The target is a nuclear transport factor 2 family protein from Adhaeribacter.

Target sequence: MKKQRPIWAILLLLTSSCFNLRDPETPKPETVSEWTSPTQPEILIGNFSNAVRSLNVSVYDRCFTSSFRFLPDPATQGASTFLFQNWSVPEERDYFNGLKNKSAGNARNVLELTKTRENFFTPDSLEQFYKYKLQTSQTDTALQSHNFTGQMRLILTRRNTEWKIARWEDSRENQTCWSDLKKYCIAR

Starting binder: MARRKRITEEVRERIRRFIEERDDDEEEMVLFLYDLYKNSNIEDMEELVREYLRIRREVRRERRRRR

Backbone model:
């Protein structure tokens, strides 16, 4: 014979209802849109920099074209034969999610970009070279460095009035570079 | 090795073929030239873009003459 006995289960549900007066009236921490329509290359780089500093995955992801490719520092590539073979938007997103997951919930990075060169190929396409200093706050003790330096070459293209990153080449200066960070974060 | 790599006739032929078959999207042009620059050991992408534009003018002029 089949029957129902969950009297206390019903009572528990009722008491749970009473404790939900604070239903999500508090919005999630307002994600002030750090996205400004990138009608100029410097606006795009601002969006990118802000996303890196705040670990904002959705803004970060919007900075790249669908045909985006990352080319790692040669030394990092040599140490990881297949990891960077076809690094595109999915890998870039996975790396950045990995970095966020290794960071405290309110962590911020420090990023300094210094433009060293810019050349327009056409009115809607250009290259920019930056020297970068990136300081991360990840909590993973397996990663020895929280400081990453190097140079980045970006190929930027404009489509439908918006500039985006189509190519990113990384080059090591003296020590750990952004390619090394990506390797650590995407592998977990 | 020379300070600058010359743009070879093979590279020019690939550019001309691309223009004759597909000259309709600036992003596709830039990505084609970027890949060509990386695979052909060319040190100066600006020079490659200039050569592309020169060849495109030539192709367009030839198309007009065939009319």

All structures and binding effects described here come from computation, and none has been measured in a laboratory.

The first variant puts glycine in place of the binder's Tyr34 and threonine in place of Val49. Tyr34, on the second helix, lies against target Leu71, Ile155, Arg167 and Glu169 and hydrogen-bonds to Glu169, while Val49, on the third, touches target Phe121. The predicted effect on binding is a large loss, with no reliable placement of the binder. Glycine removes a broad aromatic surface and threonine adds polarity beside a nonpolar ring, so either could be responsible.

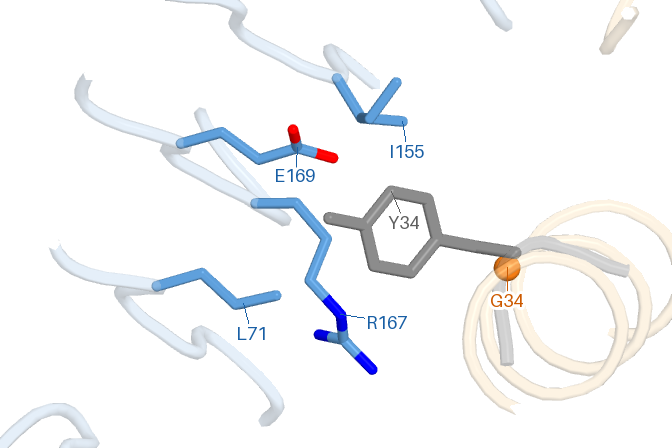
Glycine in place of Tyr34, overlaid on the earlier pose, with the old side chain gray, the new residue orange and target Leu71, Ile155, Arg167 and Glu169 blue. Dashes in these pictures mark polar contacts in a single prediction; some don't hold up in repeat predictions, and the text doesn't count them.

Next comes valine in place of Leu31, a second-helix residue resting on target Arg167. This variant is predicted to bind more strongly and becomes the running best. Val31 only grazes target Ser67 and Arg167, and binder Asp35 loses its salt bridge to Arg167. However, binder Glu26 gains a hydrogen bond to target Ser125, Glu27 gains one to the target's Ser67 backbone, and Met45 reaches target Ile155. The smaller side chain may let the helix settle differently.

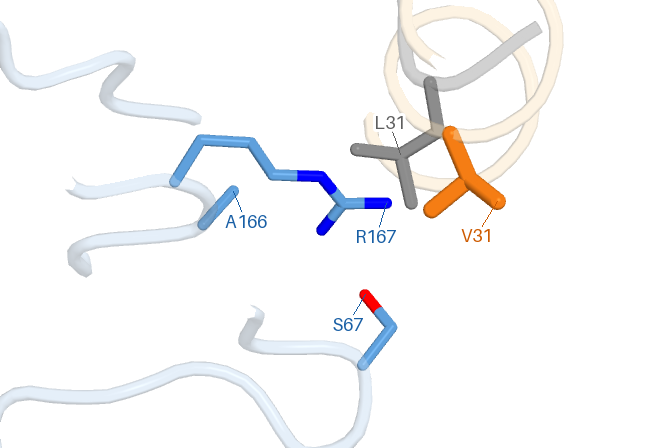
Valine in place of Leu31, near target Ser67 and Arg167.

Methionine goes in place of binder Glu27, which hydrogen-bonds to target Thr65 and Ser67 and forms a salt bridge with Arg159. When it is introduced, the predicted complex is far weaker and has no dependable arrangement. Methionine has the length but lacks a polar tip, probably making it a poor match for these hydroxyl and guanidinium groups.

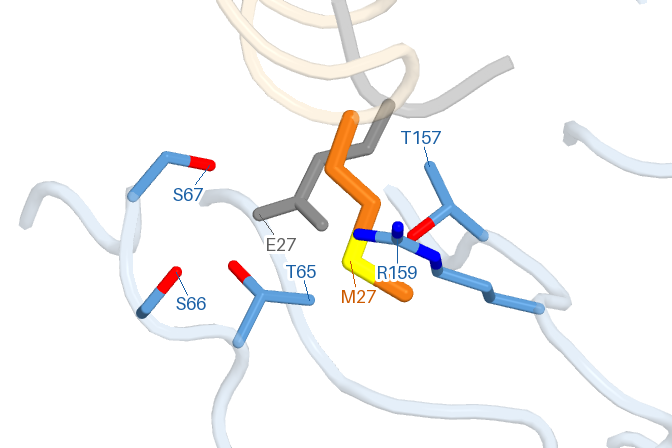
Methionine in place of Glu27, near target Thr65, Ser67 and Arg159.

Another variant has lysine in place of Glu27 and glutamine in place of Glu26, which hydrogen-bonds to target Thr122 and Ser125 close to the acidic Asp124. The prediction is a much poorer binder than the running best, with no settled position. Lysine facing target Arg159 would replace attraction with repulsion, though the glutamine's share is unknown.

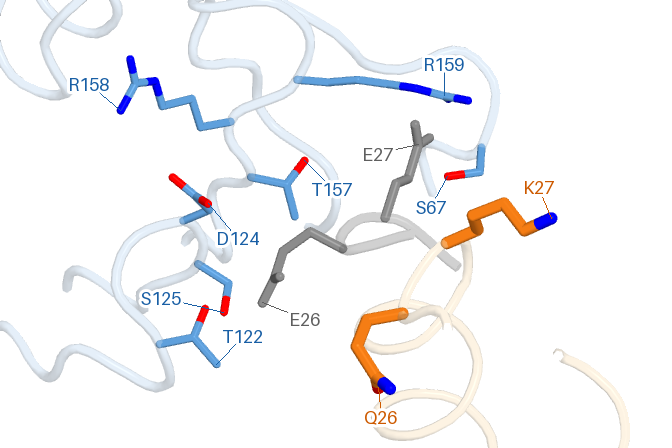
Lysine in place of Glu27 and glutamine in place of Glu26, overlaid on the earlier pose near target Thr122, Asp124 and Arg159.

Farther along the binder's second helix, serine goes in place of Asp35 and leucine in place of Lys38. Asp35 brushes target Arg69 and Arg167, and Lys38 forms a salt bridge with target Glu169. The computed verdict is a probable severe impairment, and the binder cannot be placed with confidence. Removing two charges that complement nearby target residues may be the cause.

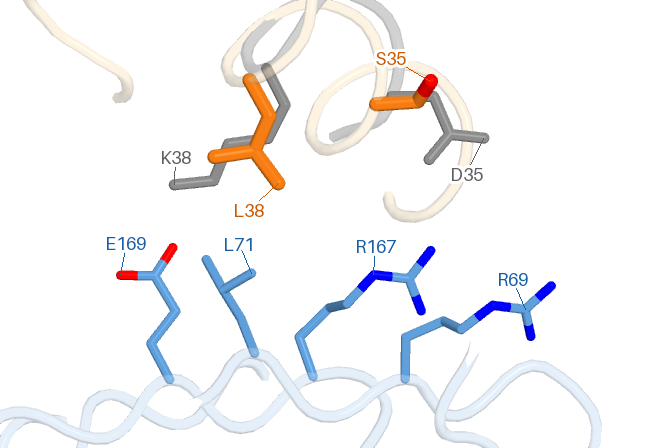
Serine in place of Asp35 and leucine in place of Lys38, near target Arg69, Arg167 and Glu169.

Serine is then tried in place of Glu27, the partner of target Thr65, Ser67 and Arg159. If the binder acquires it, the complex is expected to be much less stable, and no trustworthy structure emerges. Serine is polar, but probably too short to span those partners.

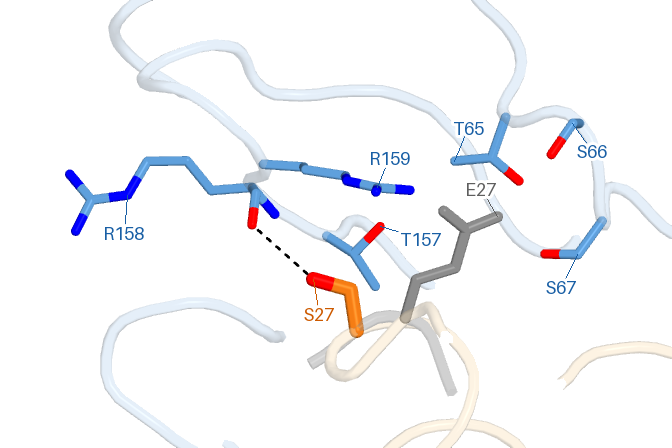
Serine in place of Glu27, near target Thr65, Ser67 and Arg159.

The next variant carries lysine in place of Glu26, beside target Thr122 and Ser125, and tryptophan in place of Tyr34, which covers target Ile155 and Arg167 and bonds to Glu169. The predicted result is a large loss, leaving the binding mode uncertain. Tryptophan is bulkier and lacks tyrosine's hydroxyl, so it may not fit, but the lysine cannot be excluded.

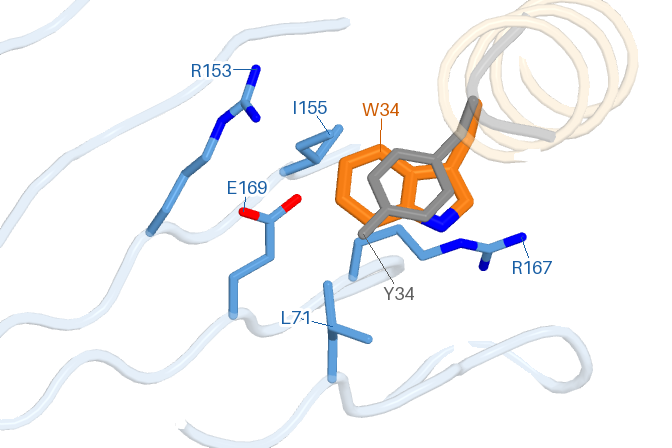
Tryptophan in place of Tyr34, overlaid on the earlier pose near target Ile155, Arg167 and Glu169.

Leucine in place of Asp35, near target Arg69 and Arg167, is paired with aspartate in place of Leu53, a third-helix residue just reaching target Phe121. This variant is predicted to bind far less strongly than the running best and finds no convincing position. Such light contacts explain little, although losing an acid near two arginines, or disturbing the binder's fold with a new charge, might matter.

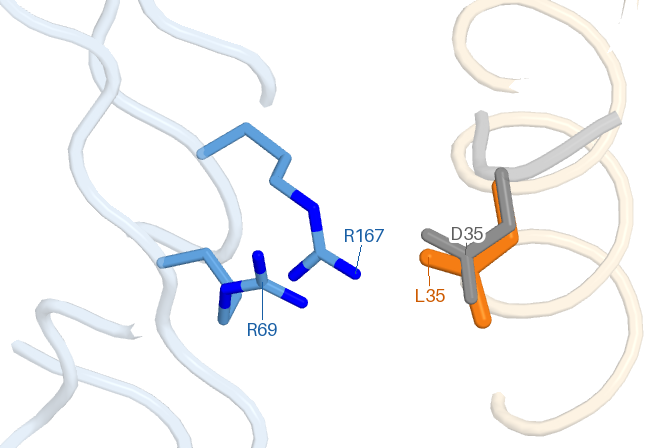
Leucine in place of Asp35, overlaid on the earlier pose near target Arg69 and Arg167.

Methionine now goes in place of binder Val30, which touches target Thr157, and leucine in place of Met45, which touches target Phe121 and Ile155. With both introduced, the modelled complex is tighter, and this becomes the running best. Met30 stretches across target Phe121, Ser125, Ile155 and Thr157, while Leu45 retains only Phe121. The long, flexible side chain plausibly covers this largely nonpolar strand surface better, though neither mutation is tested alone.

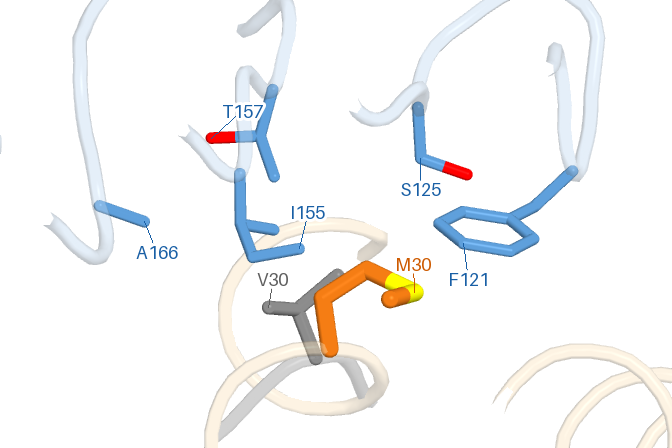
Methionine in place of Val30, near target Phe121, Ser125, Ile155 and Thr157.

Lysine goes in place of Arg50, a third-helix residue with no persistent target contact. The prediction is a binder on par with the running best, which stays unchanged. Lysine keeps the charge and likewise has no steady partner, so the interface probably feels little difference.

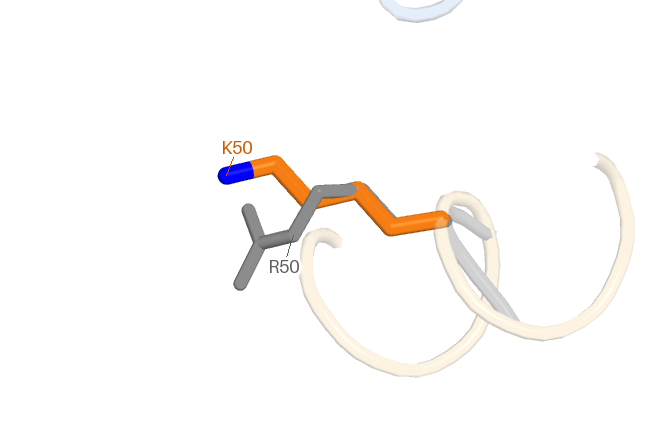
Lysine in place of Arg50, with no target residue close enough to draw.

Another variant combines glutamine in place of Glu27, in the polar patch around target Arg159, with histidine in place of Tyr37, which leans on and hydrogen-bonds to target Arg153. The computed verdict is a probable wash, and neither is kept. Gln27 hydrogen-bonds to target Thr157 and Arg159, and His37 still bonds to Arg153. A polar group with glutamate's reach can apparently serve without the charge, at least in this pairing.

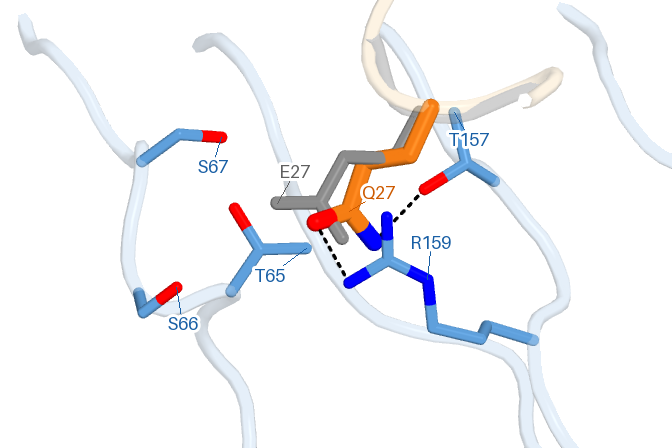
Glutamine in place of Glu27, near target Thr65, Thr157 and Arg159.

Proline in place of Glu27, again at target Thr65, Ser67 and Arg159, comes with aspartate in place of Glu46, which rests on target Phe121. If the binder acquires both, the complex is expected to be less stable. Pro27 touches target Thr157 and Arg159 but makes no polar bonds, while Asp46 exchanges Phe121 for a hydrogen bond to target Asn119. The missing bonds at position 27 are a likely cost, though the contacts do not explain why this variant fares less badly than those with methionine or serine there.

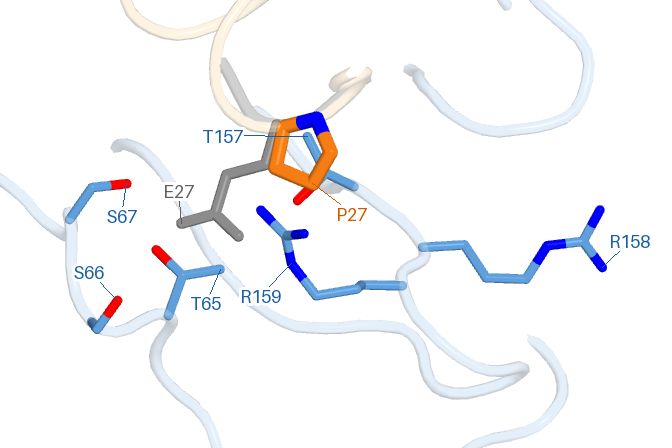
Proline in place of Glu27, near target Thr157 and Arg159.

Valine goes in place of Glu26, which bonds to target Thr122 beside Asp124, and glutamate in place of Tyr37, the partner of target Arg153. The predicted effect is a gain, making this the running best. Val26 gives up the hydrogen bond but sits against Asp124 without charge repulsion, and Glu37 forms a salt bridge with Arg153. Both improve the match of charges, and either or both may account for the result.

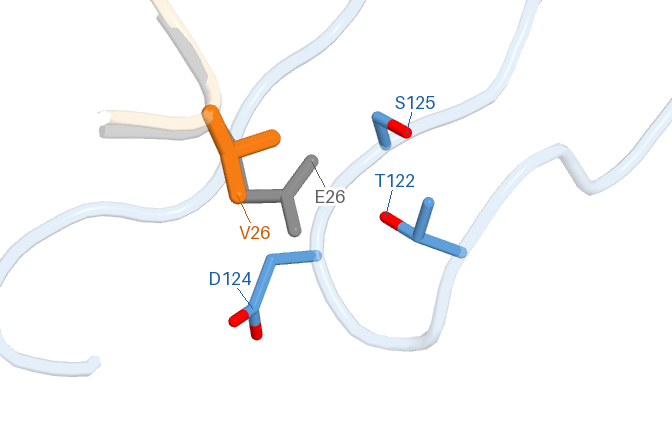
Valine in place of Glu26, near target Thr122 and Asp124.

The next variant has leucine in place of Lys38, which touches target Leu71 and pairs with Glu169, and tryptophan in place of Glu46, on target Phe121. It is predicted to bind less strongly than the running best. Leu38 keeps Leu71 but loses the salt bridge, while Trp46 contacts target Phe120 and Phe121. The extra aromatic surface may fail to repay the lost ion pair, or may itself fit poorly.

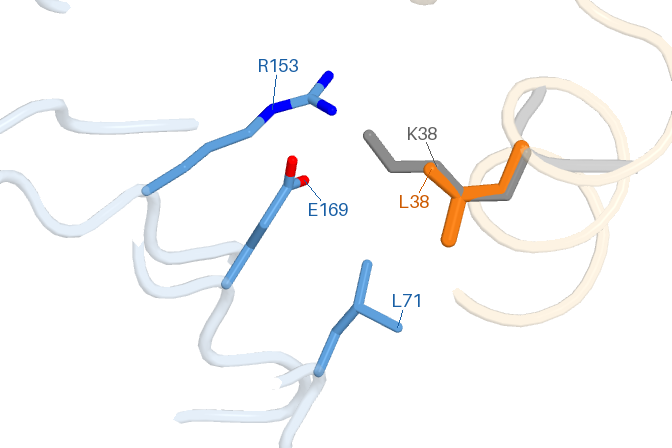
Leucine in place of Lys38, near target Leu71 and Glu169.

Glutamine in place of Glu21, a first-helix residue without a steady target contact, accompanies serine in place of Glu46, on target Phe121. When they are introduced, the modelled complex is about as tight as before, so the running best stands. Gln21 has no lasting partner and Ser46 still touches Phe121, suggesting that neither charge matters much.

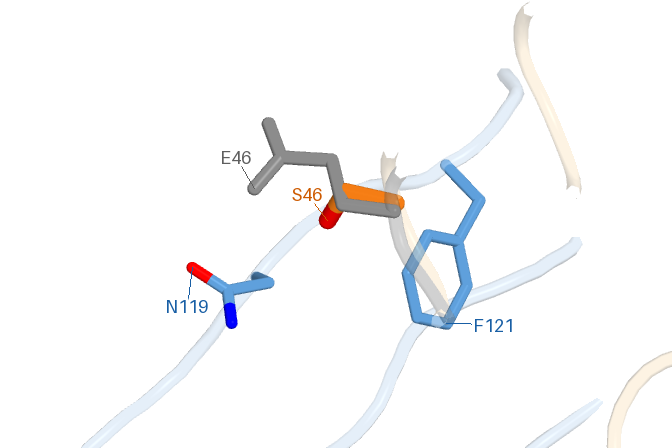
Serine in place of Glu46, near target Asn119 and Phe121.

Glutamate goes in place of Asp25, a binder loop residue paired with target Arg159, and tryptophan in place of Met30, which spans target Phe121, Ser125, Ile155 and Thr157. The prediction is a much poorer binder with no reliable orientation. A rigid indole may overcrowd the space methionine fills, or the longer acid may misalign the salt bridge.

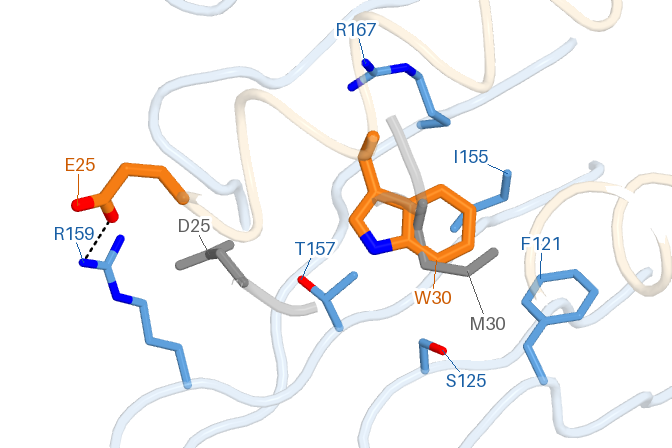
Glutamate in place of Asp25 and tryptophan in place of Met30, near target Phe121, Ile155 and Arg159.

Serine in place of Glu46, against target Phe121, is also tried alone. The computed verdict is a probable wash, and it is not kept. Ser46 preserves the contact, again suggesting that glutamate's length and charge are dispensable here.

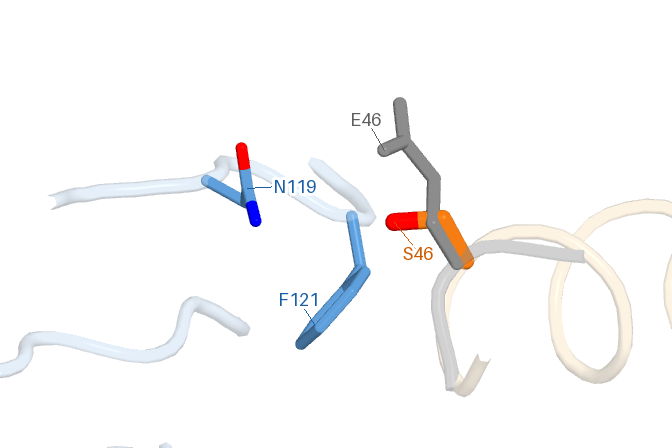
Serine in place of Glu46, beside target Asn119 and Phe121.

The best design overall carries Val26, Met30, Val31, Glu37 and Leu45. It is predicted to bind far better than the starting binder, with a confidently modelled interface.

Final binder: MARRKRITEEVRERIRRFIEERDDDVEEMMVFLYDLEKNSNIEDLEELVREYLRIRREVRRERRRRR

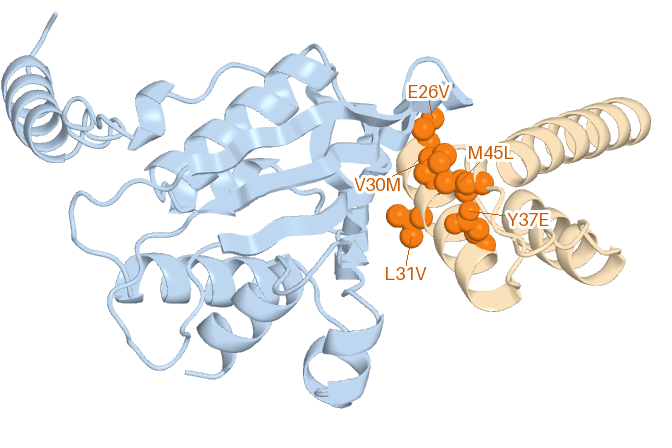
The whole final complex, with the target pale blue, the binder pale orange and side chains that differ from the start as orange spheres.

Against this target, the predictions favor a second helix that combines nonpolar packing with matched charges. Binder Met30 and Tyr34 cover the strand surface around target Ile155, compact Val31 meets target Arg167, and Leu45 and Val49 on the third helix lie against target Phe121. Around this center, binder Asp25 and Glu27 pair with target Arg159, Asp35 with Arg167, Glu37 with Arg153, and Lys38 with Glu169. Position 27 does best with a long polar side chain, and an uncharged residue seems to suit position 26 beside target Asp124. Position 46 tolerates serine, and position 50 lysine.

The predictions argue against short or nonpolar residues at binder position 27. They also disfavor lysine at 26 or 27, tryptophan at 30 or 34, glycine at 34, and loss of charge at 35 or 38, although each of these is seen only alongside another mutation.